Engineer: Which surface of the target does the binder cover?

Analyst: Mostly a proline-rich loop near the N-terminus of the bacterial enamine deaminase RidA, plus a little of a neighbouring loop. An 88-residue minibinder lays three strands against it.

Engineer: Here are the sequences.

Target: MIRRVTSPHVPEPPPERWSNCLVSDGIAYVSGMTARGTDPAQLAKMDEYEQAKLIFNKIKGMVEAAGGAMADVVKVTIYVTNIKNNTKVWKARAEFFTGDFPASTLVEVSALAAPEILVEIEAIAHIGKGKR

Starting binder: GKLKINLSTDDTDLSVTATISDSGSISKVKVTATNKATGEKAKVLFMSWMDLDDDDERWLTVSFEAEYKDADGKDTKTNVNAWKKLPR

In silico complex, binder last:
Amino acid sequence: MIRRVTSPHVPEPPPERWSNCLVSDGIAYVSGMTARGTDPAQLAKMDEYEQAKLIFNKIKGMVEAAGGAMADVVKVTIYVTNIKNNTKVWKARAEFFTGDFPASTLVEVSALAAPEILVEIEAIAHIGKGKR
Amino acid sequence: GKLKINLSTDDTDLSVTATISDSGSISKVKVTATNKATGEKAKVLFMSWMDLDDDDERWLTVSFEAEYKDADGKDTKTNVNAWKKLPR
Repeated sequence: MIRRVTSPHVPEPPPERWSNCLVSDGIAYVSGMTARGTDPAQLAKMDEYEQAKLIFNKIKGMVEAAGGAMADVVKVTIYVTNIKNNTKVWKARAEFFTGDFPASTLVEVSALAAPEILVEIEAIAHIGKGKR
Repeated sequence: GKLKINLSTDDTDLSVTATISDSGSISKVKVTATNKATGEKAKVLFMSWMDLDDDDERWLTVSFEAEYKDADGKDTKTNVNAWKKLPR
């Protein structure tokens, strides 16, 4: 059975749009998260490190709501609007993982949801399978 | 300007307030929650929100955890999700 998971750390869309997280066969699929919801004046000042750090906190909250931990994350896919700043995203990533980091893709895209949104990250976690 | 949304669940009354600028930007989103049976104000935890532009509609969505005492006096926590369609 597919289970929908919600977290107060991640705003839910209205009905019939998408799910922020579904769990099927112990695997959590976490939608792409952004720094959306930050006050617009603050968001406009946040670089890729600050945005990615906020995003990884959202992913952490969602994976924990699914019954897991960040160690259970096996894959992240990272979308940026400026690939030359990828090391800022890597700096944030390093603050949330230890040991064998998740499999990773980072690519540049022409745009995300708004011009001030510089980073979007989706994740897949195998609940309970990570080393504690 | 100001935006205020009043919502009600089976056991909780909600008020969401925000500031909306002349350009339409939303900021300063705040939530209050009250238990209907007791009138007790809930402790609001982990609030997050989103200004969503989807299918040519615009929405404010709010998610939070509310902690309050139920009618039997027991501490309870619940996740609350609310949304309101905004003018463009």

What touches what at the outset?

Analyst: Binder strands 4, 5 and 6 cover the target's P8 to W18 stretch, and strand 4 also reaches its R36 and G37. The binder's D54 and E57 form salt bridges with target R17. All structures and binding changes here are computed, and no measurement confirms them.

Engineer: What happens in the trial of W49D+T61K?

Analyst: Predicted binding is much weaker. Binder W49, on strand 4, rests against target G37 and hydrogen-bonds to its backbone. Binder T61, on strand 5, hydrogen-bonds to the backbone of target E12 and lies along E12, P13 and P14. With charges at both positions, no reliable placement emerges, and either edit could be responsible. The starting design remains the current lead.

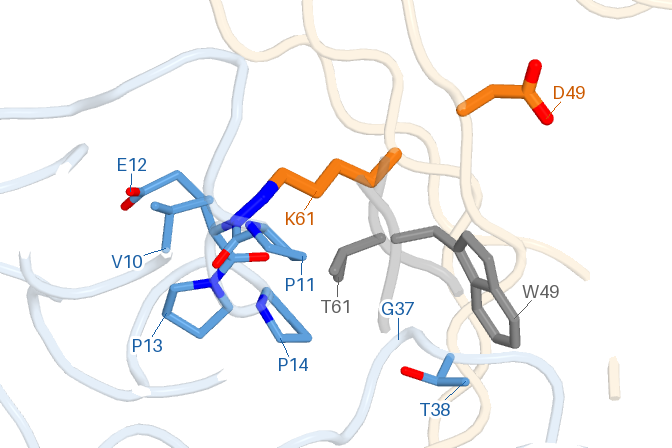
W49D+T61K beside target V10 to P14, G37 and T38, with old side chains gray, new ones orange and target residues blue. Each close-up shows one of several predicted models, with close polar atoms joined by dashes; the text counts only contacts that most of the models share.

Engineer: And L14F+G24S?

Analyst: The pair is predicted to strengthen binding and becomes the current lead. Neither binder position, 14 on strand 2 or 24 in a loop, touches the target consistently before or after. Binder W49 even loses target G37, and binder M50 loses target W18. The contacts don't explain the gain, and neither edit can be credited alone.

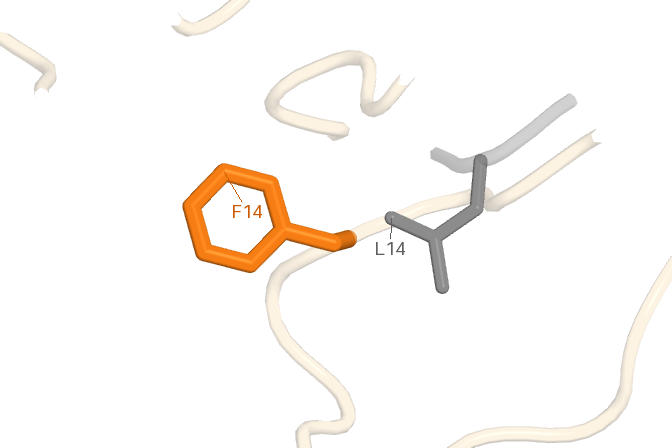
L14F, with the old binder laid onto the new pose and no target residue near enough to draw.

Engineer: What does M50N do?

Analyst: It is predicted to weaken binding sharply, so the current lead stays. Binder M50, on strand 4, nestles against target P11 and R36, whereas the asparagine variant has no dependable pose. A short polar amide probably cannot replace the long nonpolar chain that spans those two loops.

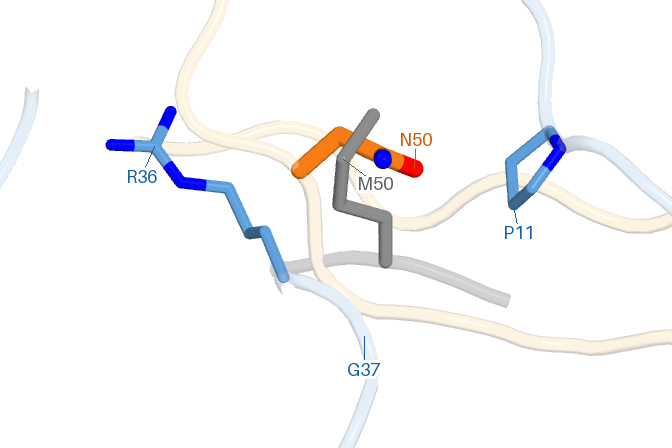
M50N near target P11, R36 and G37, with the variant laid onto the earlier design's pose.

Engineer: How about N81Q?

Analyst: Predicted binding is far weaker, and the edit is dropped. Both amides at this strand 6 position touch target E12, but the binder shifts. Its F46 leaves target P8 and H9 for P11, and its S48 loses a hydrogen bond to the P8 backbone. One extra methylene may be enough to upset the alignment.

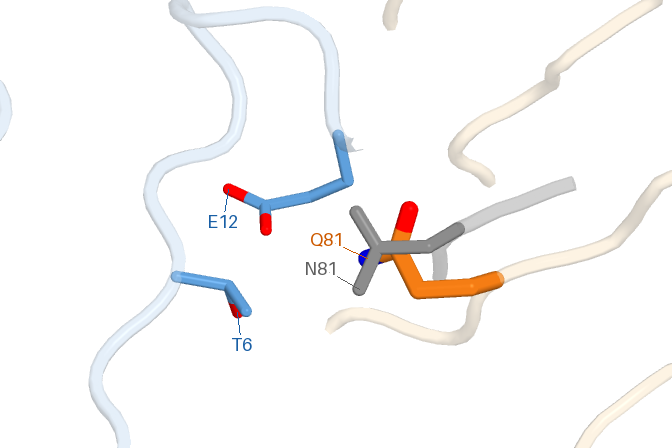
N81Q beside target T6 and E12.

Engineer: What comes of M47L?

Analyst: This also gives much weaker predicted binding, and it isn't kept. Binder M47, on strand 4, only grazes target P8, and the leucine grazes G37 instead. The pose moves again: binder L45 takes over P8 from F46, and binder S48 loses its P8 hydrogen bond and its contact with H9. Perhaps a branched side chain changes how this strand sits.

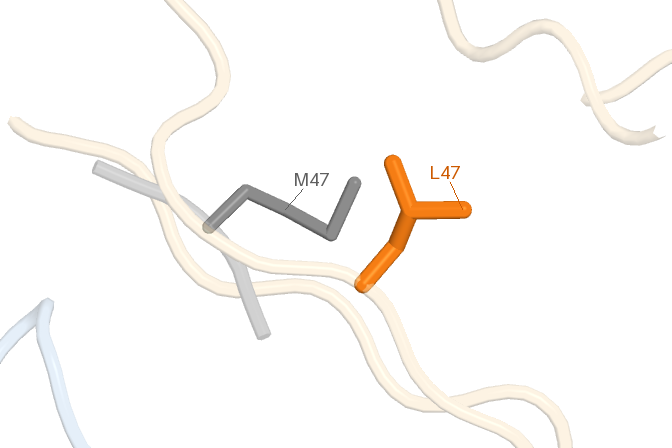
M47L, with the old binder laid onto the new pose and no target residue within drawing range.

Engineer: What about S48D?

Analyst: It is predicted to weaken binding greatly, leaving the current lead in place. Binder S48, on strand 4, hydrogen-bonds to the backbone of target P8 and V10 and tucks against H9 and P11. The aspartate instead forms a salt bridge with target R36 in a displaced pose. Binder M50 loses P11 and R36, and binder E57 loses R17. The new charge pair apparently cannot repay those losses.

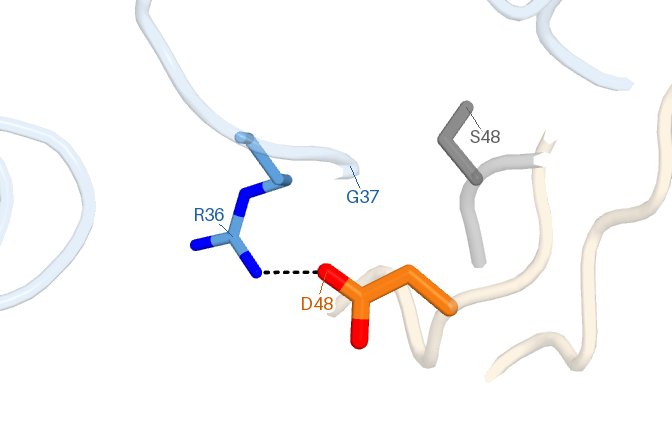
S48D near target R36 and G37, with the old binder laid onto the new pose.

Engineer: How does S63F+N79R fare?

Analyst: Predicted binding is weaker, so neither edit carries forward. Binder S63, on strand 5, and N79, on strand 6, both touch target P8 and hydrogen-bond to the backbone of S7 and T6, respectively. The phenylalanine lies against T6 and E12, and the arginine hydrogen-bonds to T6, but both leave P8. Binder S48 also loses a hydrogen bond to P8. The added bulk may loosen this end, though the two effects can't be separated.

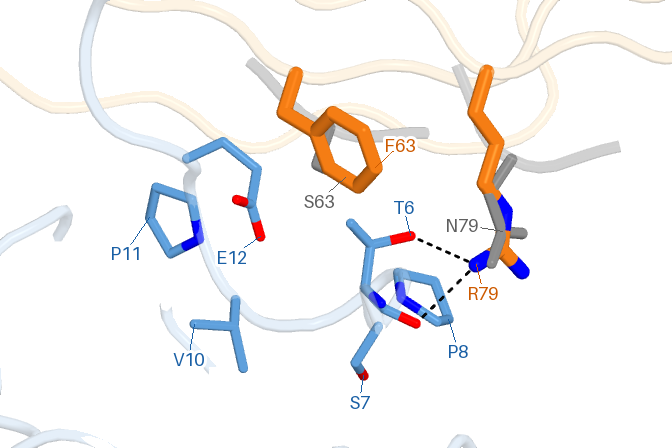
S63F+N79R beside target T6, S7, P8 and V10 to E12.

Engineer: And L52W?

Analyst: That edit is predicted to strengthen binding, and it joins the current lead. Binder L52, on strand 4, touches only target W18, while tryptophan also covers P13 and P14. Aromatic faces pair well with proline rings, which may contribute. Elsewhere, binder W59 gains P15, T61 gains P14 and N81 gains a hydrogen bond to T6, although W83 loses P14.

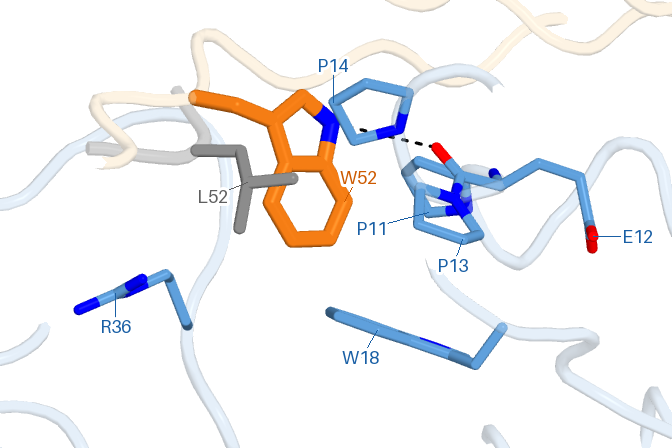
L52W among target P11 to P14, W18 and R36.

Engineer: What is the result of N81D?

Analyst: Predicted binding is weaker, and asparagine stays. Binder N81 hydrogen-bonds to target T6 and touches T6 and E12. Aspartate keeps touching T6 and forms a salt bridge with target R4, but gives up the hydrogen bond and E12, whose negative charge may repel it. Taken with N81Q, this suggests that both length and neutrality matter here.

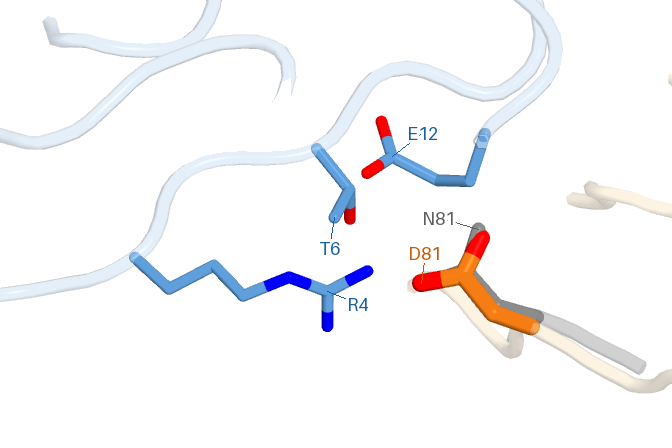
N81D beside target R4, T6 and E12.

Engineer: What happens with W52I?

Analyst: Predicted binding is about the same, so the current lead keeps tryptophan. Isoleucine retains target P14 but gives up P13 and W18. Binder T61 picks up P13, while W59 loses P15 and N81 loses its T6 hydrogen bond. An aromatic ring therefore seems optional, and nonpolar contact with P14 may be enough.

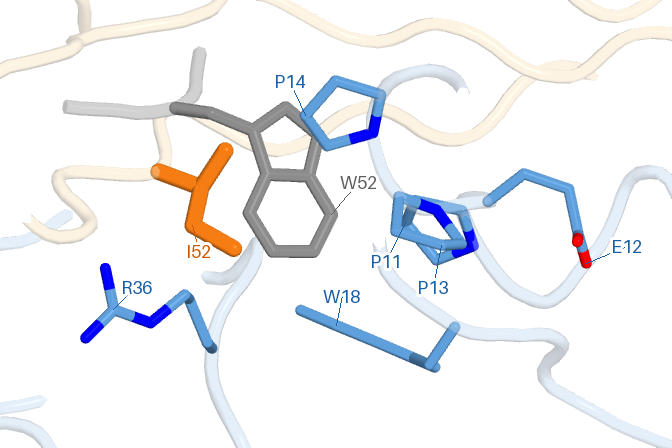
W52I among target P11 to P14, W18 and R36.

Engineer: And F64M?

Analyst: It leaves predicted binding essentially unchanged and isn't adopted. Binder position 64, on strand 5, just brushes target P8 with either side chain. A flexible nonpolar chain appears able to stand in for the ring.

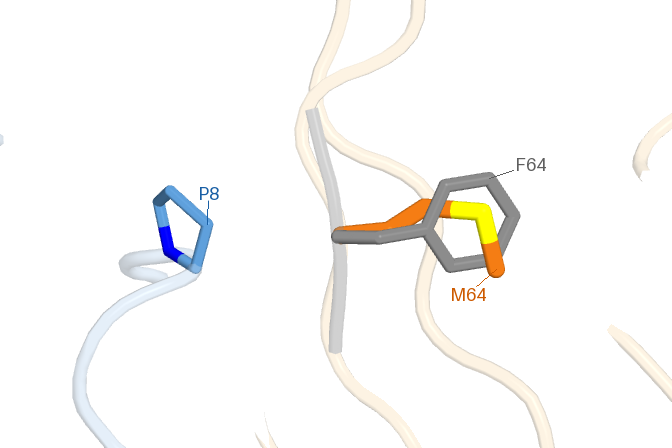
F64M near target P8.

Engineer: What does F46W+N79S give?

Analyst: The pair is predicted to weaken binding and is set aside. At binder position 46, on strand 4, tryptophan touches target P8 and H9 just as phenylalanine does. Serine at 79 loses asparagine's hydrogen bond to the target T6 backbone and only skims P8. That lost bond is a plausible cause, but the larger ring could also be at fault.

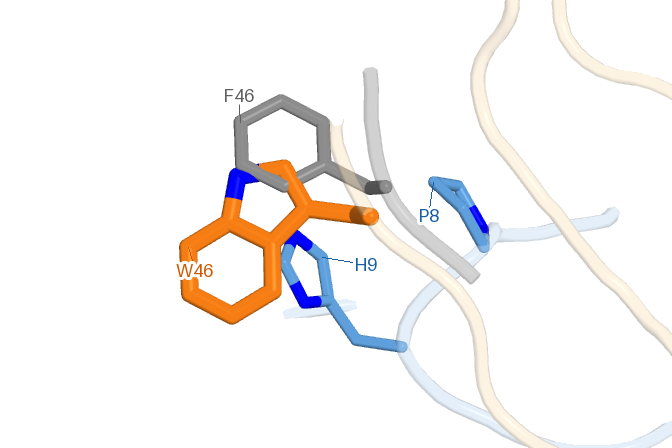
F46W beside target P8 and H9.

Engineer: How about F64I?

Analyst: Predicted binding is weaker, so F64 stays. Isoleucine makes the same faint contact with target P8, but binder S48 loses its backbone-to-backbone hydrogen bond with P8 and its contact with H9. Since methionine is tolerated, branching close to the backbone may be disturbing the neighbouring strand.

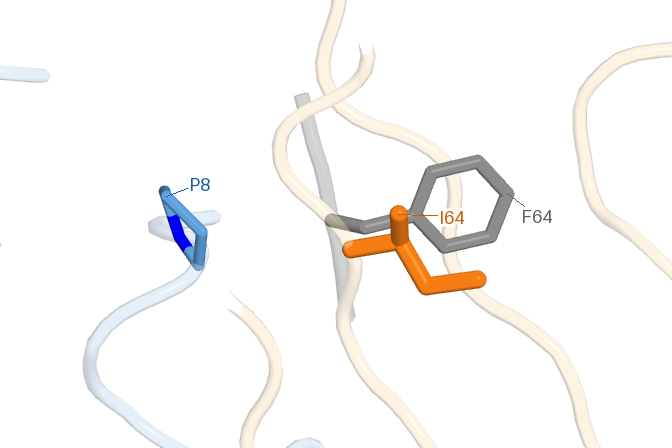
F64I near target P8.

Engineer: What comes of S48I?

Analyst: It is predicted to weaken binding, and the current lead holds. Isoleucine keeps target P11 but loses serine's hydrogen bonds to P8 and its contact with H9. Binder S63 also slips off P8. With aspartate disfavoured too, this position seems to need a small, neutral hydroxyl that fits close to the target backbone.

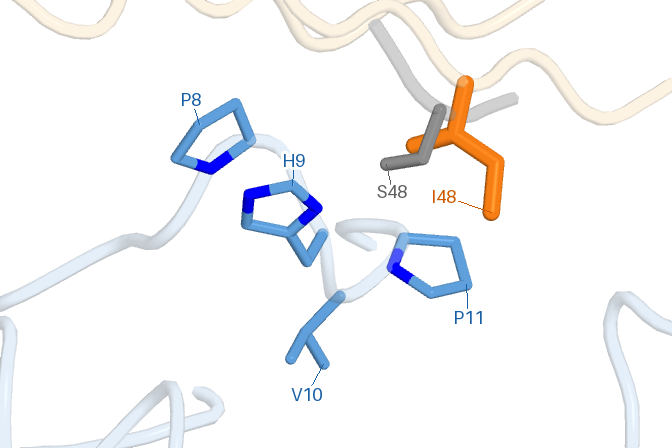
S48I beside target P8, H9, V10 and P11.

Engineer: And S63T?

Analyst: Predicted binding holds about level, so serine remains. Threonine keeps the contact with target P8 and adds a hydrogen bond to the E12 backbone, while binder N81 loses its hold on target T6. The gain and loss may cancel.

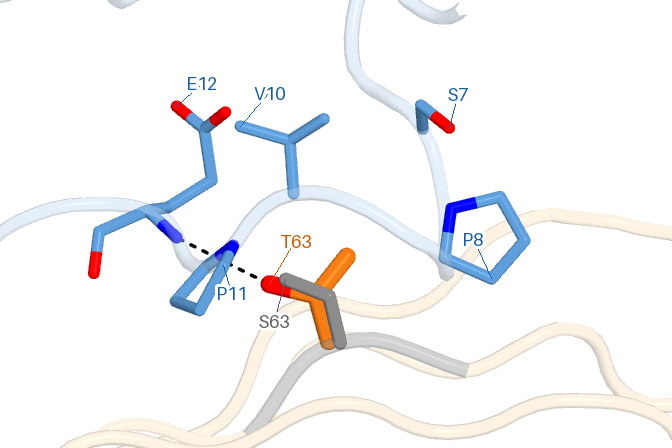
S63T beside target S7, P8 and V10 to E12.

Engineer: What does I26G+W52Y do?

Analyst: Together they weaken predicted binding, and neither is kept. Binder position 26, in a loop, has no lasting target contact either way. Tyrosine at 52 keeps target P13 and P14 and trades W18 for E12. Losing W18 is an incomplete explanation, since W52I loses it at no evident cost. The polar hydroxyl or a loop loosened by glycine could be responsible.

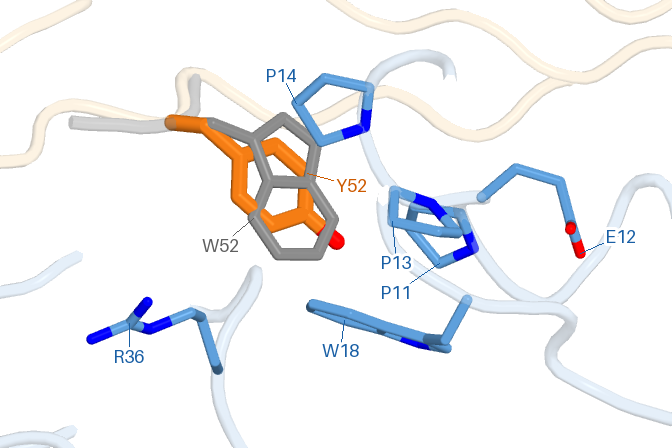
W52Y among target P11 to P14, W18 and R36.

Engineer: How does F46I fare?

Analyst: Predicted binding is stronger, making this the current lead. Isoleucine lies against target P8 and H9, exactly the partners of phenylalanine, so the contacts don't account for the gain. A compact side chain that favours strands may simply fit better here.

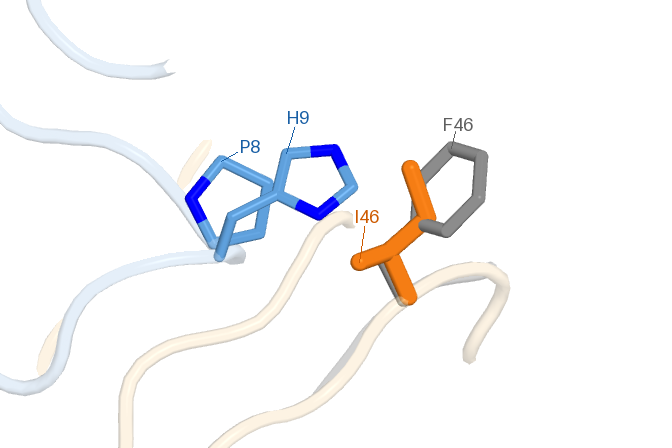
F46I beside target P8 and H9.

Engineer: Which design is best overall?

Analyst: The one carrying L14F+G24S+F46I+L52W. Its predicted binding is much stronger than the starting design's, and its interface is modelled with confidence.

Final binder: GKLKINLSTDDTDFSVTATISDSSSISKVKVTATNKATGEKAKVLIMSWMDWDDDDERWLTVSFEAEYKDADGKDTKTNVNAWKKLPR

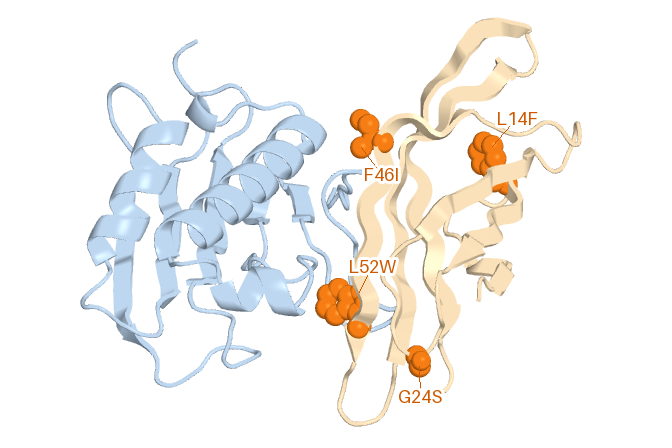
The whole final complex, with the target pale blue, the binder pale orange and side chains that differ from the start as orange spheres.

Engineer: So what does this target want from a binder?

Analyst: The predictions favour nonpolar cover for its prolines, with short neutral side chains hydrogen-bonding along the loop. On the binder, that means isoleucine at 46 against target P8 and H9, methionine at 50 against P11 and R36, and tryptophan or isoleucine at 52 against P14. The polar positions are serine at 48 for the P8 backbone, serine or threonine at 63 near P8 and E12, and asparagine at 81 for T6.

The final interface also has binder T61 and N79 bonded to the target backbone, W59 and W83 over P15, and D54 and E57 paired with R17, though no trial isolates their value.

The predictions disfavour asparagine at 50, a larger or charged residue at 48 or 81, leucine at 47 and isoleucine at 64. They also warn against trading the fit along T6 to E12 for a salt bridge to target R4 or R36, since both variants that do so have weaker predicted binding.